# Mutating an antibody Fv against a Modestobacter DUF559 protein

The target is a DUF559 domain-containing protein from Modestobacter: MLDPRAQSRPESLTRYWLGTSDLPAPELQLPVTDRRGRVVAHGDLGYSRWKVLLEYEGRQHAEAGQFDRDIDRYSLMAAGGWLVLRFARRHLTGPWTVVNRTRGALLSQGWRPGQG

The starting Fv, numbered sequentially along each chain: VH: EVQLVESGGGLVQPGGSLRLSCAASGFTLSDYAIHWVRQAPGKGLEWVAEFRAKINYAYYADSVKGRFTISADTSKNTAYLQMNSLRAEDTAVYYCARGRGRAGHFSANPYFEYWGQGTLVTVSS VL: DIQMTQSPSSLSASVGDRVTITCRASQSILSYLAWYQQKPGKAPKLLIYSASTLQSGVPSRFSGSRSGTDFTLTISSLQPEDFATYYCQQSYEYPFTFGQGTKVEIK

Structure prediction before any mutation:
């Protein structure tokens, strides 16, 4: 297997680390819904059942236009009961930060080990 | 009975190389994460590296990255730590250890359940 | 890197005493912490994992607890065989760092 830190997109690295854990397989391009079930955003990677979303923070997210759009998006997700985990490149060099924080998030949102 | 036995320690000059072995018995080495942890004389413990043979995955502490390489010979149920460009601060007893849980789960955080007896590496002129 | 700060560095106690060793993480590590016992000339032995779960075969006088980033190892009634150095270790993220150790001496 190639070193995922050198070659892979952040979303692919995150999926790889989660796939090598005992956590459920994450969903791609998942709808983020409000409390009435209306779709208010889409996420790249996460868990609809437990309302957990995983996002990568690249340096380009520091630009003012992107920041403003992110504020609205995160507010809508929080209002819908979503827990959003944000990861930097340094967190993706190994599995533990991604897996440990995702487990904590899933447990806090009602997931129990053994729920596939 | 699970056992880990290190060998290959000795005296080496700065800049030299040495290869340590970690022979496993009582379990299949490729089914578990194998770690190296070292302890300088009279000092505390320092994690060095992790290796998972089944998926050919390794991760190294910054202090040894680029100088140390883990490998395994699954037919001999043995892991190896190749140490190059050795420095005085590498002087330590080197332990191999097995983490709890199996190699297929990164959710089994590395709590070192089984340890070998250690092998001493001395880097001195 | 996550720094693990143990206290005290050493202590002396009598058989039967309650002994408490603390370990503080430099950031949140949730409950991903282990305690090890190491006797002179021997490899470390796992006592407690996940902050408070006792390893199989370890006497019940050992216990672990967590309050935020502060972790405690307690020996409820010190025995002669408990003379050793104790280390905490975070298993939350690379590199898996250890505390500097606490030497427990029996009077």
């Amino acid at each position: 297997m190639l070193d995922p830190r050198a070659q892979s997109r952040p979303e692919s690295l995150t999926r790889y680390w989660l796939g090598t854990s005992d956590l459920p397989a994450p969903e791609l391009q998942l709808p983020v819904t409000d409390r009435r079930g209306r779709v208010v955003a889409h996420g790249d990677l996460g868990y609809s059942r437990w309302k957990v979303l995983l996002e990568y923070e690249g340096r380009q997210h520091a630009e003012a236009g992107q920041f403003d759009r992110d504020i609205d998006r995160y507010s809508l997700m929080a209002a819908g009961g979503w827990l959003v985990l944000r990861f930097a490149r340094r967190h993706l060099t190994g599995p533990w930060t991604v897996v440990n924080r995702t487990r904590g998030a899933l447990l806090s949102q009602g997931w129990r080990p053994g729920q596939g | 009975e699970v056992q880990l036995v290190e060998s290959g320690g000795g005296l080496v000059q700065p800049g030299g190389s040495l290869r340590l072995s970690c022979a496993a018995s009582g379990f299949t080495l490729s089914d578990y994460a194998i770690h190296w942890v070292r302890q300088a004389p009279g000092k505390g413990l320092e994690w060095v590296a992790e290796f998972r043979a089944k998926i050919n995955y390794a991760y190294y502490a910054d202090s040894v990255k680029g100088r140390f390489t883990i490998s395994a010979d699954t037919s001999k149920n043995t892991a190896y730590l190749q140490m190059n460009s050795l420095r005085a601060e590498d002087t330590a007893v080197y332990y191999c250890a097995r983490g709890r849980g199996r190699a297929g789960h990164f959710s089994a955080n590395p709590y070192f359940e089984y340890w070998g007896q250690g092998t001493l590496v001395t880097v001195s002129s | 890197d996550i720094q693990m700060t143990q206290s005290p560095s050493s202590l002396s106690a009598s058989v039967g005493d309650r002994v408490t060793i603390t370990c503080r993480a430099s950031q949140s590590i949730l409950s991903y912490l282990a305690w090890y016992q190491q006797k002179p000339g021997k490899a470390p032995k796992l006592l407690i994992y996940s902050a408070s779960t006792l390893q199989s075969g370890v006497p019940s006088r050992f216990s672990g607890s967590r309050s935020g980033t502060d972790f405690t190892l307690t020996i409820s009634s010190l025995q002669p065989e408990d003379f050793a150095t104790y280390y905490c270790q975070q298993s939350y993220e690379y590199p898996f760092t250890f505390g500097q150790g606490t030497k427990v001496e029996i009077k």

All structures and effects here are computed by comparing predicted interfaces, and none is measured.

## Mutant 1

VH Ser107Pro + VH Asn109Ser is predicted to be deleterious. In the baseline, these CDR-H3 residues hold the target at two points: Ser107 rests against Asp22, while Asn109 lies on Trp96 and hydrogen-bonds to Asn100. The mutant cannot be placed reliably. Proline may constrain the loop, and serine may be too short for the hydrogen bond.

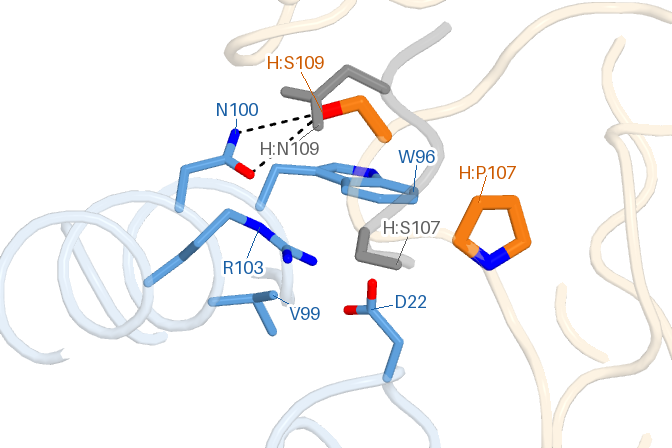
VH Ser107Pro + VH Asn109Ser near target Asp22, Trp96 and Asn100, with old side chains gray, new ones orange and the target blue. In every panel, a dashed line is a polar contact in that particular model; a bond that most other predictions lack is treated as absent in the text.

## Mutant 2

VH Ile55Arg + VL Tyr92His is predicted to be neutral, so the baseline stays. Arg55 reaches target Thr20, whereas the isoleucine only grazed Met1. His92 keeps its contact and backbone hydrogen bond with target Asn100 but loses the bond to Arg101. VH Ser107 gains a hydrogen bond and VH Tyr59 loses one, so the changes may cancel.

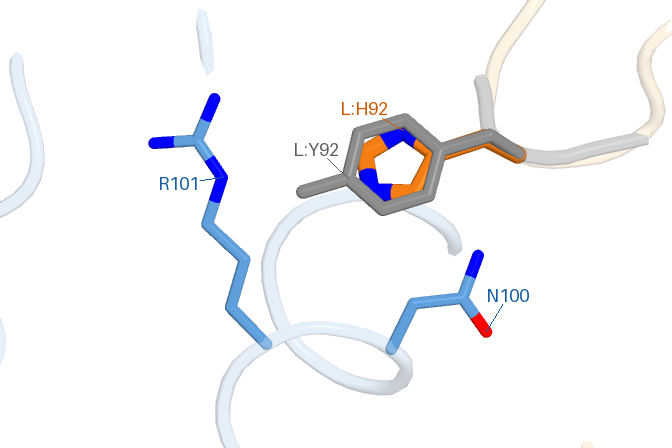
VL Tyr92His beside target Asn100 and Arg101.

## Mutant 3

VH Tyr59Ser + VL Phe96Lys comes out behind in the prediction, with no dependable binding mode. Two aromatic contacts are at stake: Tyr59 covers and hydrogen-bonds to target Thr93, and Phe96 meets target Trp96. Serine probably falls short, and lysine would put a charge in a hydrophobic contact.

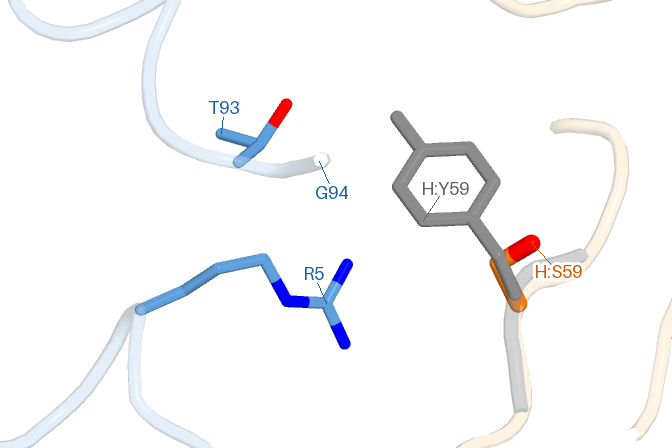
VH Tyr59Ser overlaid on the baseline pose, near target Thr93 and Gly94.

## Mutant 4

VH Gly104Val + VH Phe106Met + VH Ser107Ile + VL Glu93His is expected to be a weaker binder, and its placement is uncertain. The baseline's Phe106 fits against target Trp17, Thr20, Pro95 and Trp96, while Glu93 hydrogen-bonds to target Thr97. Losing that well-connected ring is a plausible cause, though the four mutations cannot be separated.

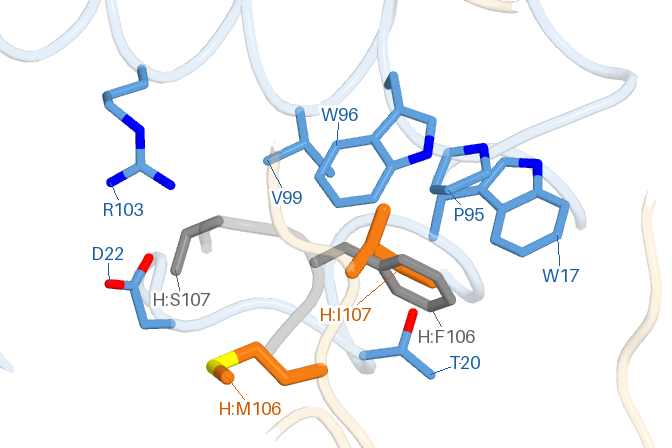
VH Phe106Met + VH Ser107Ile overlaid on the baseline pose, near target Trp17, Thr20, Asp22 and Trp96.

## Mutant 5

VH Ala108Pro + VL Tyr32Asp is predicted to be harmful and yields no trustworthy complex. Ala108 only brushes target Trp96, so proline may act through loop shape. In CDR-L1, aspartate replaces a ring lying against target Asn100 with a short, charged group that is costly to bury.

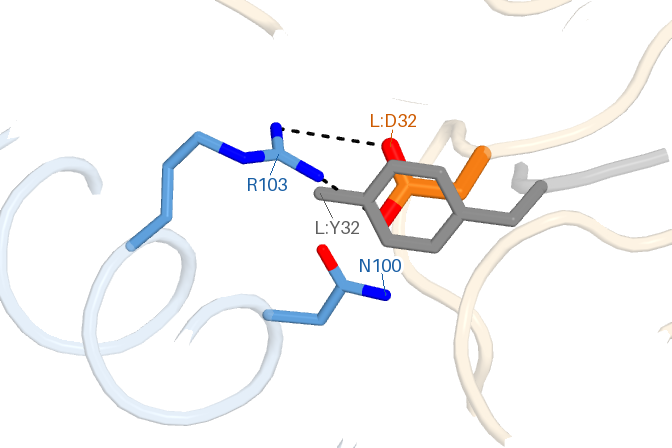
VL Tyr32Asp near target Asn100 and Arg103.

## Mutant 6

The prediction puts VH Tyr57Phe + VH Tyr59Thr + VH His105Arg + VH Phe106Tyr behind, again without a reliable placement. In the baseline, Tyr57 touches target Trp17 and His105 skims Thr20 and Ser21. Threonine may miss Tyr59's contact with target Thr93, and a hydroxyl may suit Phe106's largely nonpolar surroundings poorly.

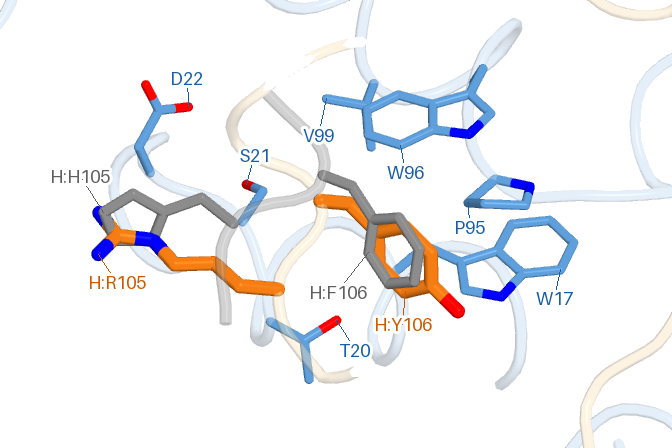
VH Phe106Tyr + VH His105Arg near target Trp17, Thr20, Ser21 and Trp96.

## Mutant 7

VH Phe106Ile + VL Tyr92Asp is predicted to be deleterious, and the complex is poorly defined. Isoleucine is hydrophobic but lacks the flat face that Phe106 offers the target tryptophans, and aspartate removes the ring over target Asn100. Every Phe106 replacement so far has fared badly, though never alone.

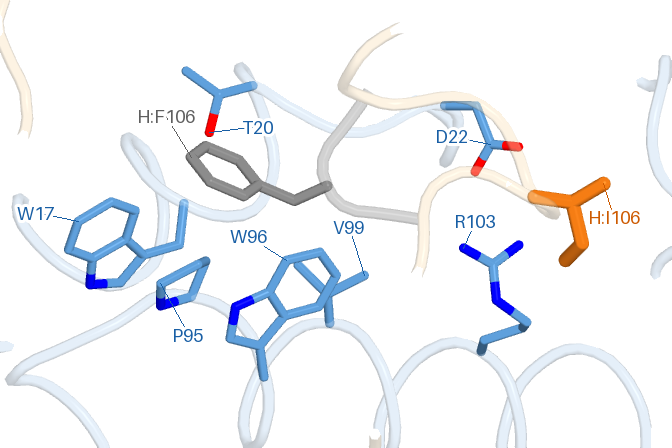
VH Phe106Ile overlaid on the baseline pose, near target Trp17, Thr20, Pro95 and Trp96.

## Mutant 8

VH His105Leu + VL Tyr32Ile is expected to be a much stronger binder and becomes the baseline. Leu105 settles onto target Thr20, which histidine hardly reached. Ile32 keeps the contact with target Asn100, and nearby VL Leu30 now meets Arg103 and Gly104. A few aromatic contacts go, including VH Tyr57 with target Trp17. Aliphatic side chains seem to fit these sites better, though the two share the credit.

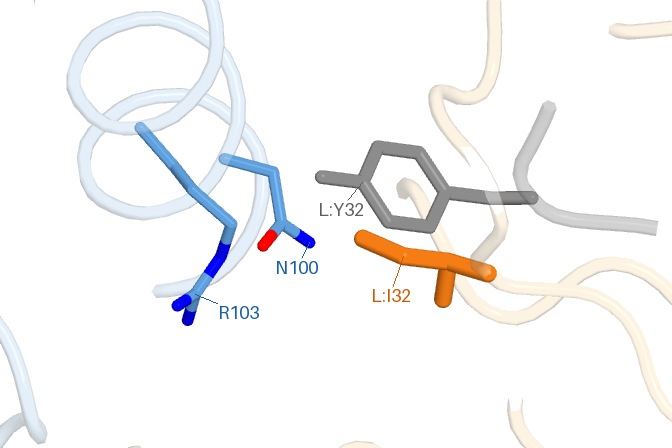
VL Tyr32Ile beside target Asn100 and Arg103.

## Mutant 9

VH Ala33Ser + VL Glu93Asp comes out ahead in the prediction, and both mutations are kept. Asp93 retains the hydrogen bond to target Thr97, sits closer against it and adds a salt bridge to Arg101. VH position 33 makes no steady contact before or after, so the shorter acid is the likelier contributor. Elsewhere, VH Tyr57 gains target Gly94 and VL Tyr94 loses a hydrogen bond to Trp96.

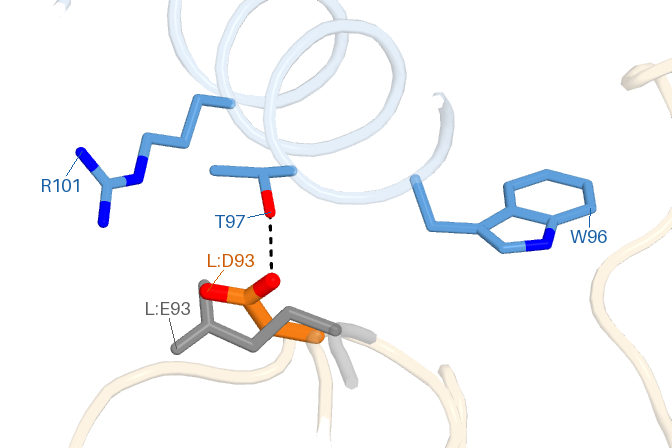
VL Glu93Asp beside target Thr97 and Arg101.

## Mutant 10

VH Ala103Pro + VH Ser107Tyr is predicted to be harmful. Position 103 stays clear of the target. Where serine touched target Ser21 and Asp22, Tyr107 spreads across Tyr16, Trp17, Thr20, Ser21 and Pro95, with a backbone hydrogen bond to Thr20. The Fv shifts, however, pulling VH Tyr57 and Tyr59 off the target's Thr93–Pro95 stretch. That loss in CDR-H2 may outweigh the gain.

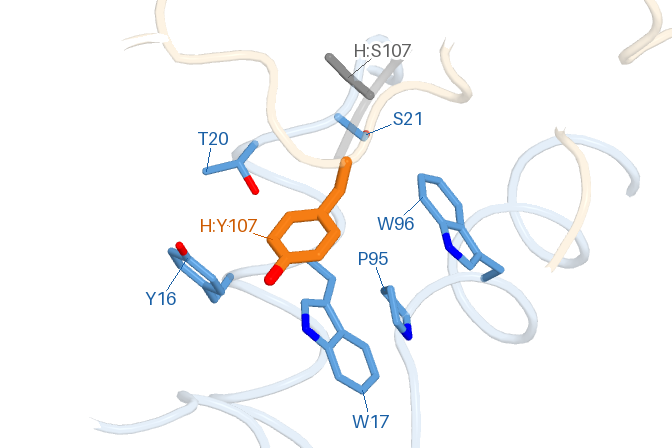
VH Ser107Tyr near target Tyr16, Trp17, Thr20 and Pro95, with the old binder overlaid on the new pose.

## Mutant 11

VH Tyr57Asn + VH Leu105Gly + VH Asn109Asp + VL Ser91Ile is expected to be a far weaker binder, with no credible placement. It removes the ring on target Gly94 and Pro95, frees CDR-H3 with a glycine and puts a charge beside target Trp96. Isoleucine may also crowd target Asn100. Any of these could contribute.

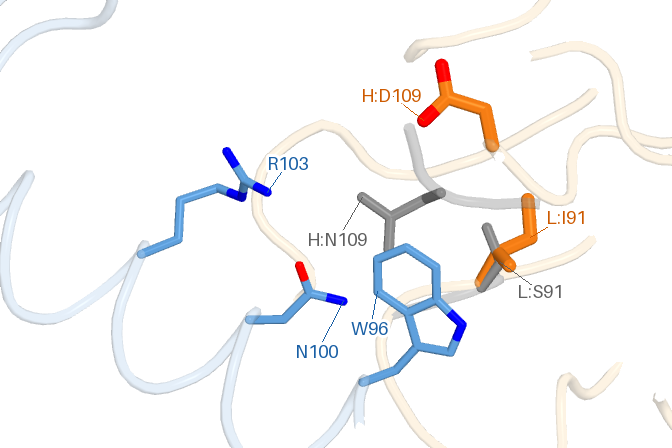
VH Asn109Asp + VL Ser91Ile overlaid on the baseline pose, near target Trp96 and Asn100.

## Mutant 12

VH Arg52Glu + VH Gly99Leu + VH Ala103Pro + VH Ser107Tyr is predicted to be beneficial, and all four enter the baseline. The Fv shifts again. Tyr107 contacts target Trp17, Ser21, Pro95 and Trp96 and bonds to the Thr20 backbone, largely taking over Phe106's original site. Glu52 hydrogen-bonds to target Tyr16 and lies against it, whereas arginine only grazed Trp96. VH Ile55 joins it there, and VH Tyr57 regains Trp17.

Leu99 touches target Trp96 only lightly, and Pro103 makes no steady contact. Since mutant 10 differs only at VH 52 and 99, one or both of those mutations reverse the outcome, perhaps by supporting the shifted pose.

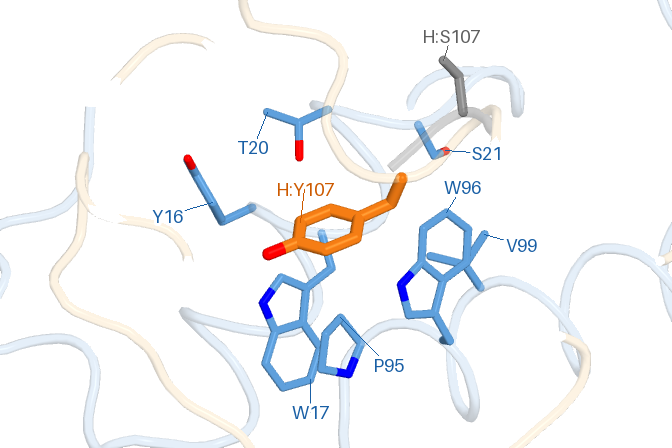
VH Ser107Tyr among target Trp17, Thr20, Ser21, Pro95 and Trp96.

## Mutant 13

VH Tyr57Phe + VL Asp93His is predicted to be harmless but is not carried forward. Phe57 keeps target Trp17 and Pro95 and adds Leu92, suggesting that the ring matters more than the hydroxyl. His93 preserves the hydrogen bond to target Thr97 without the Arg101 salt bridge, which is either dispensable or compensated.

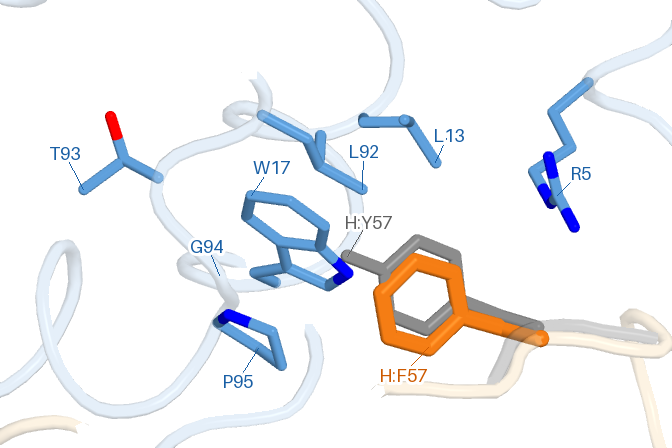
VH Tyr57Phe near target Trp17, Leu92 and Pro95.

## Mutant 14

VH Tyr107Met + VH Asn109Asp + VL Tyr92His + VL Tyr94Val comes out far behind in the prediction. Met107 and His92 keep their predecessors' contacts, while Asp109 loses a marginal touch on target Trp96. The clearest loss is at VL 94: tyrosine spans target Gly94, Pro95 and Trp96 and hydrogen-bonds to the Trp96 backbone, but valine only touches Trp96. That may explain much of the drop, although Asp109 also appeared in mutant 11.

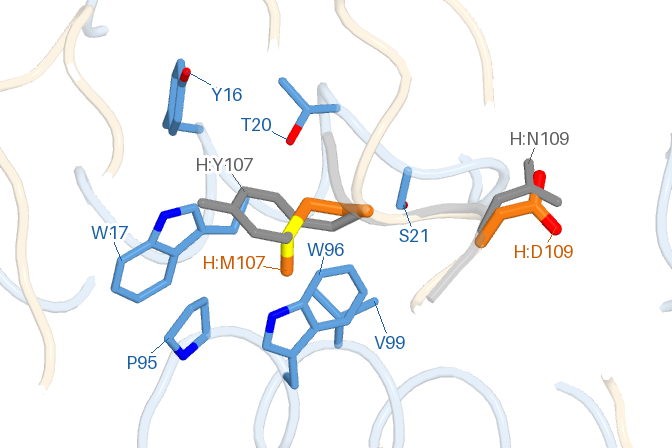
VH Tyr107Met + VH Asn109Asp near target Trp17, Thr20, Pro95 and Trp96.

## Mutant 15

VH Tyr107His + VL Ile32Gln is expected to be a weaker binder. Both new residues keep the old contacts and add a hydrogen bond, His107 to target Thr20 and Gln32 to Asn100. Those bonds may not repay the cost of burying polar groups. VH Glu52 also leaves target Tyr16, and VH Leu105 leaves Thr20.

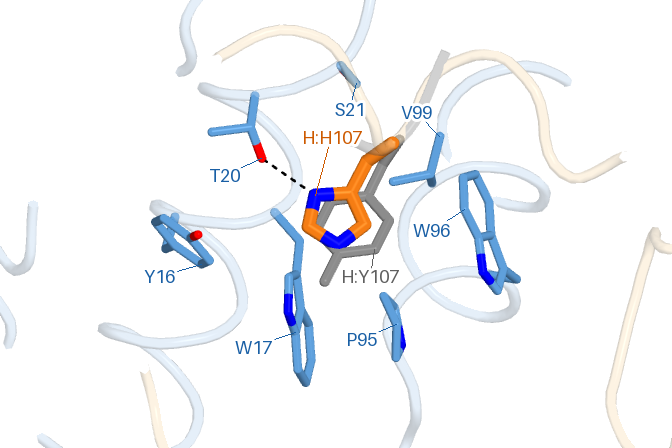
VH Tyr107His among target Trp17, Thr20, Pro95 and Trp96.

## Mutant 16

VH Gly104Arg + VH Asn109Tyr is predicted to be neutral, leaving the baseline unchanged. Arg104 only skims target Gly19 and Thr20, and Tyr109 stays as marginal to Trp96 as the asparagine. Both positions appear to have room for bulk but little to gain from it.

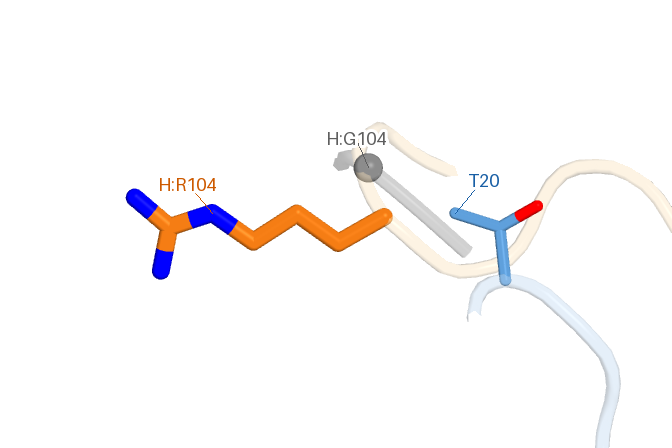
VH Gly104Arg near target Thr20.

## Mutant 17

VH Ile55Tyr + VH Asn109Trp comes out level in the prediction and is not kept. Tyr55 extends the contact on target Tyr16 to Leu13, but VH Glu52 loses its hold on Tyr16, possibly an even trade. Trp109 still only brushes target Trp96.

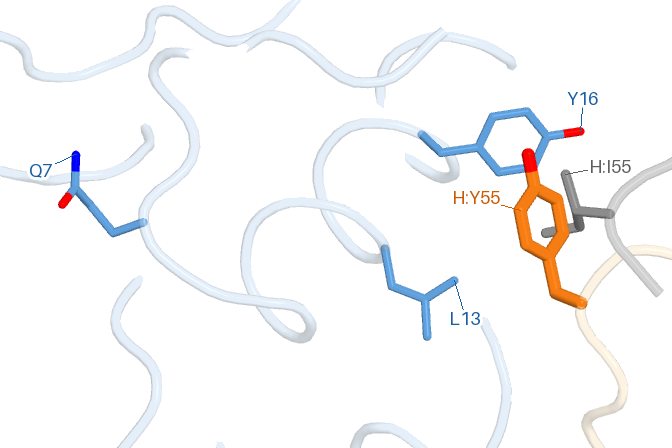
VH Ile55Tyr near target Leu13 and Tyr16.

## What this target wants

The best design is mutant 12, expected to be a much stronger binder than the start, with a confidently predicted interface. It carries VH Ala33Ser + Arg52Glu + Gly99Leu + Ala103Pro + His105Leu + Ser107Tyr and VL Tyr32Ile + Glu93Asp.

Its sequence is: VH: EVQLVESGGGLVQPGGSLRLSCAASGFTLSDYSIHWVRQAPGKGLEWVAEFEAKINYAYYADSVKGRFTISADTSKNTAYLQMNSLRAEDTAVYYCARLRGRPGLFYANPYFEYWGQGTLVTVSS VL: DIQMTQSPSSLSASVGDRVTITCRASQSILSILAWYQQKPGKAPKLLIYSASTLQSGVPSRFSGSRSGTDFTLTISSLQPEDFATYYCQQSYDYPFTFGQGTKVEIK

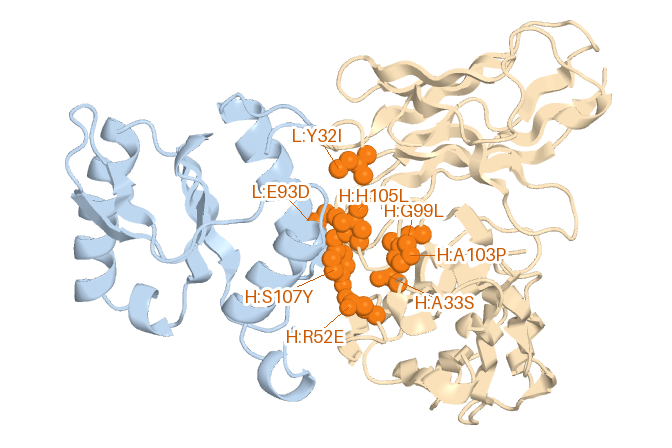
The final complex, with the target pale blue, the binder pale orange and side chains that differ from the start as orange spheres.

The predictions favor aromatic cover over the target's Trp17, Pro95 and Trp96, supplied by VH Tyr107, VL Tyr94, VL Phe96 and either tyrosine or phenylalanine at VH 57. Tyr107 is favored only alongside the Glu52 and Leu99 pair. VH Phe106 meets target Tyr16 and Thr20, and VH Tyr59 holds the target loop at Leu92 and Gly94.

Around that core, they favor aliphatic residues at VH 105 and VL 32, against target Thr20 and Asn100. VL 92 suits a ring over Asn100, and VL 93 a hydrogen-bonding partner for Thr97, with aspartate also reaching Arg101. Extra bulk at VH 55, 104 and 109 brings no predicted gain.

The predictions argue against shrinking the core aromatics, polar residues at VL 32, aspartate at VH 109 and proline at VH 107 or 108. Each was tried only in combination, so these cautions remain inferences.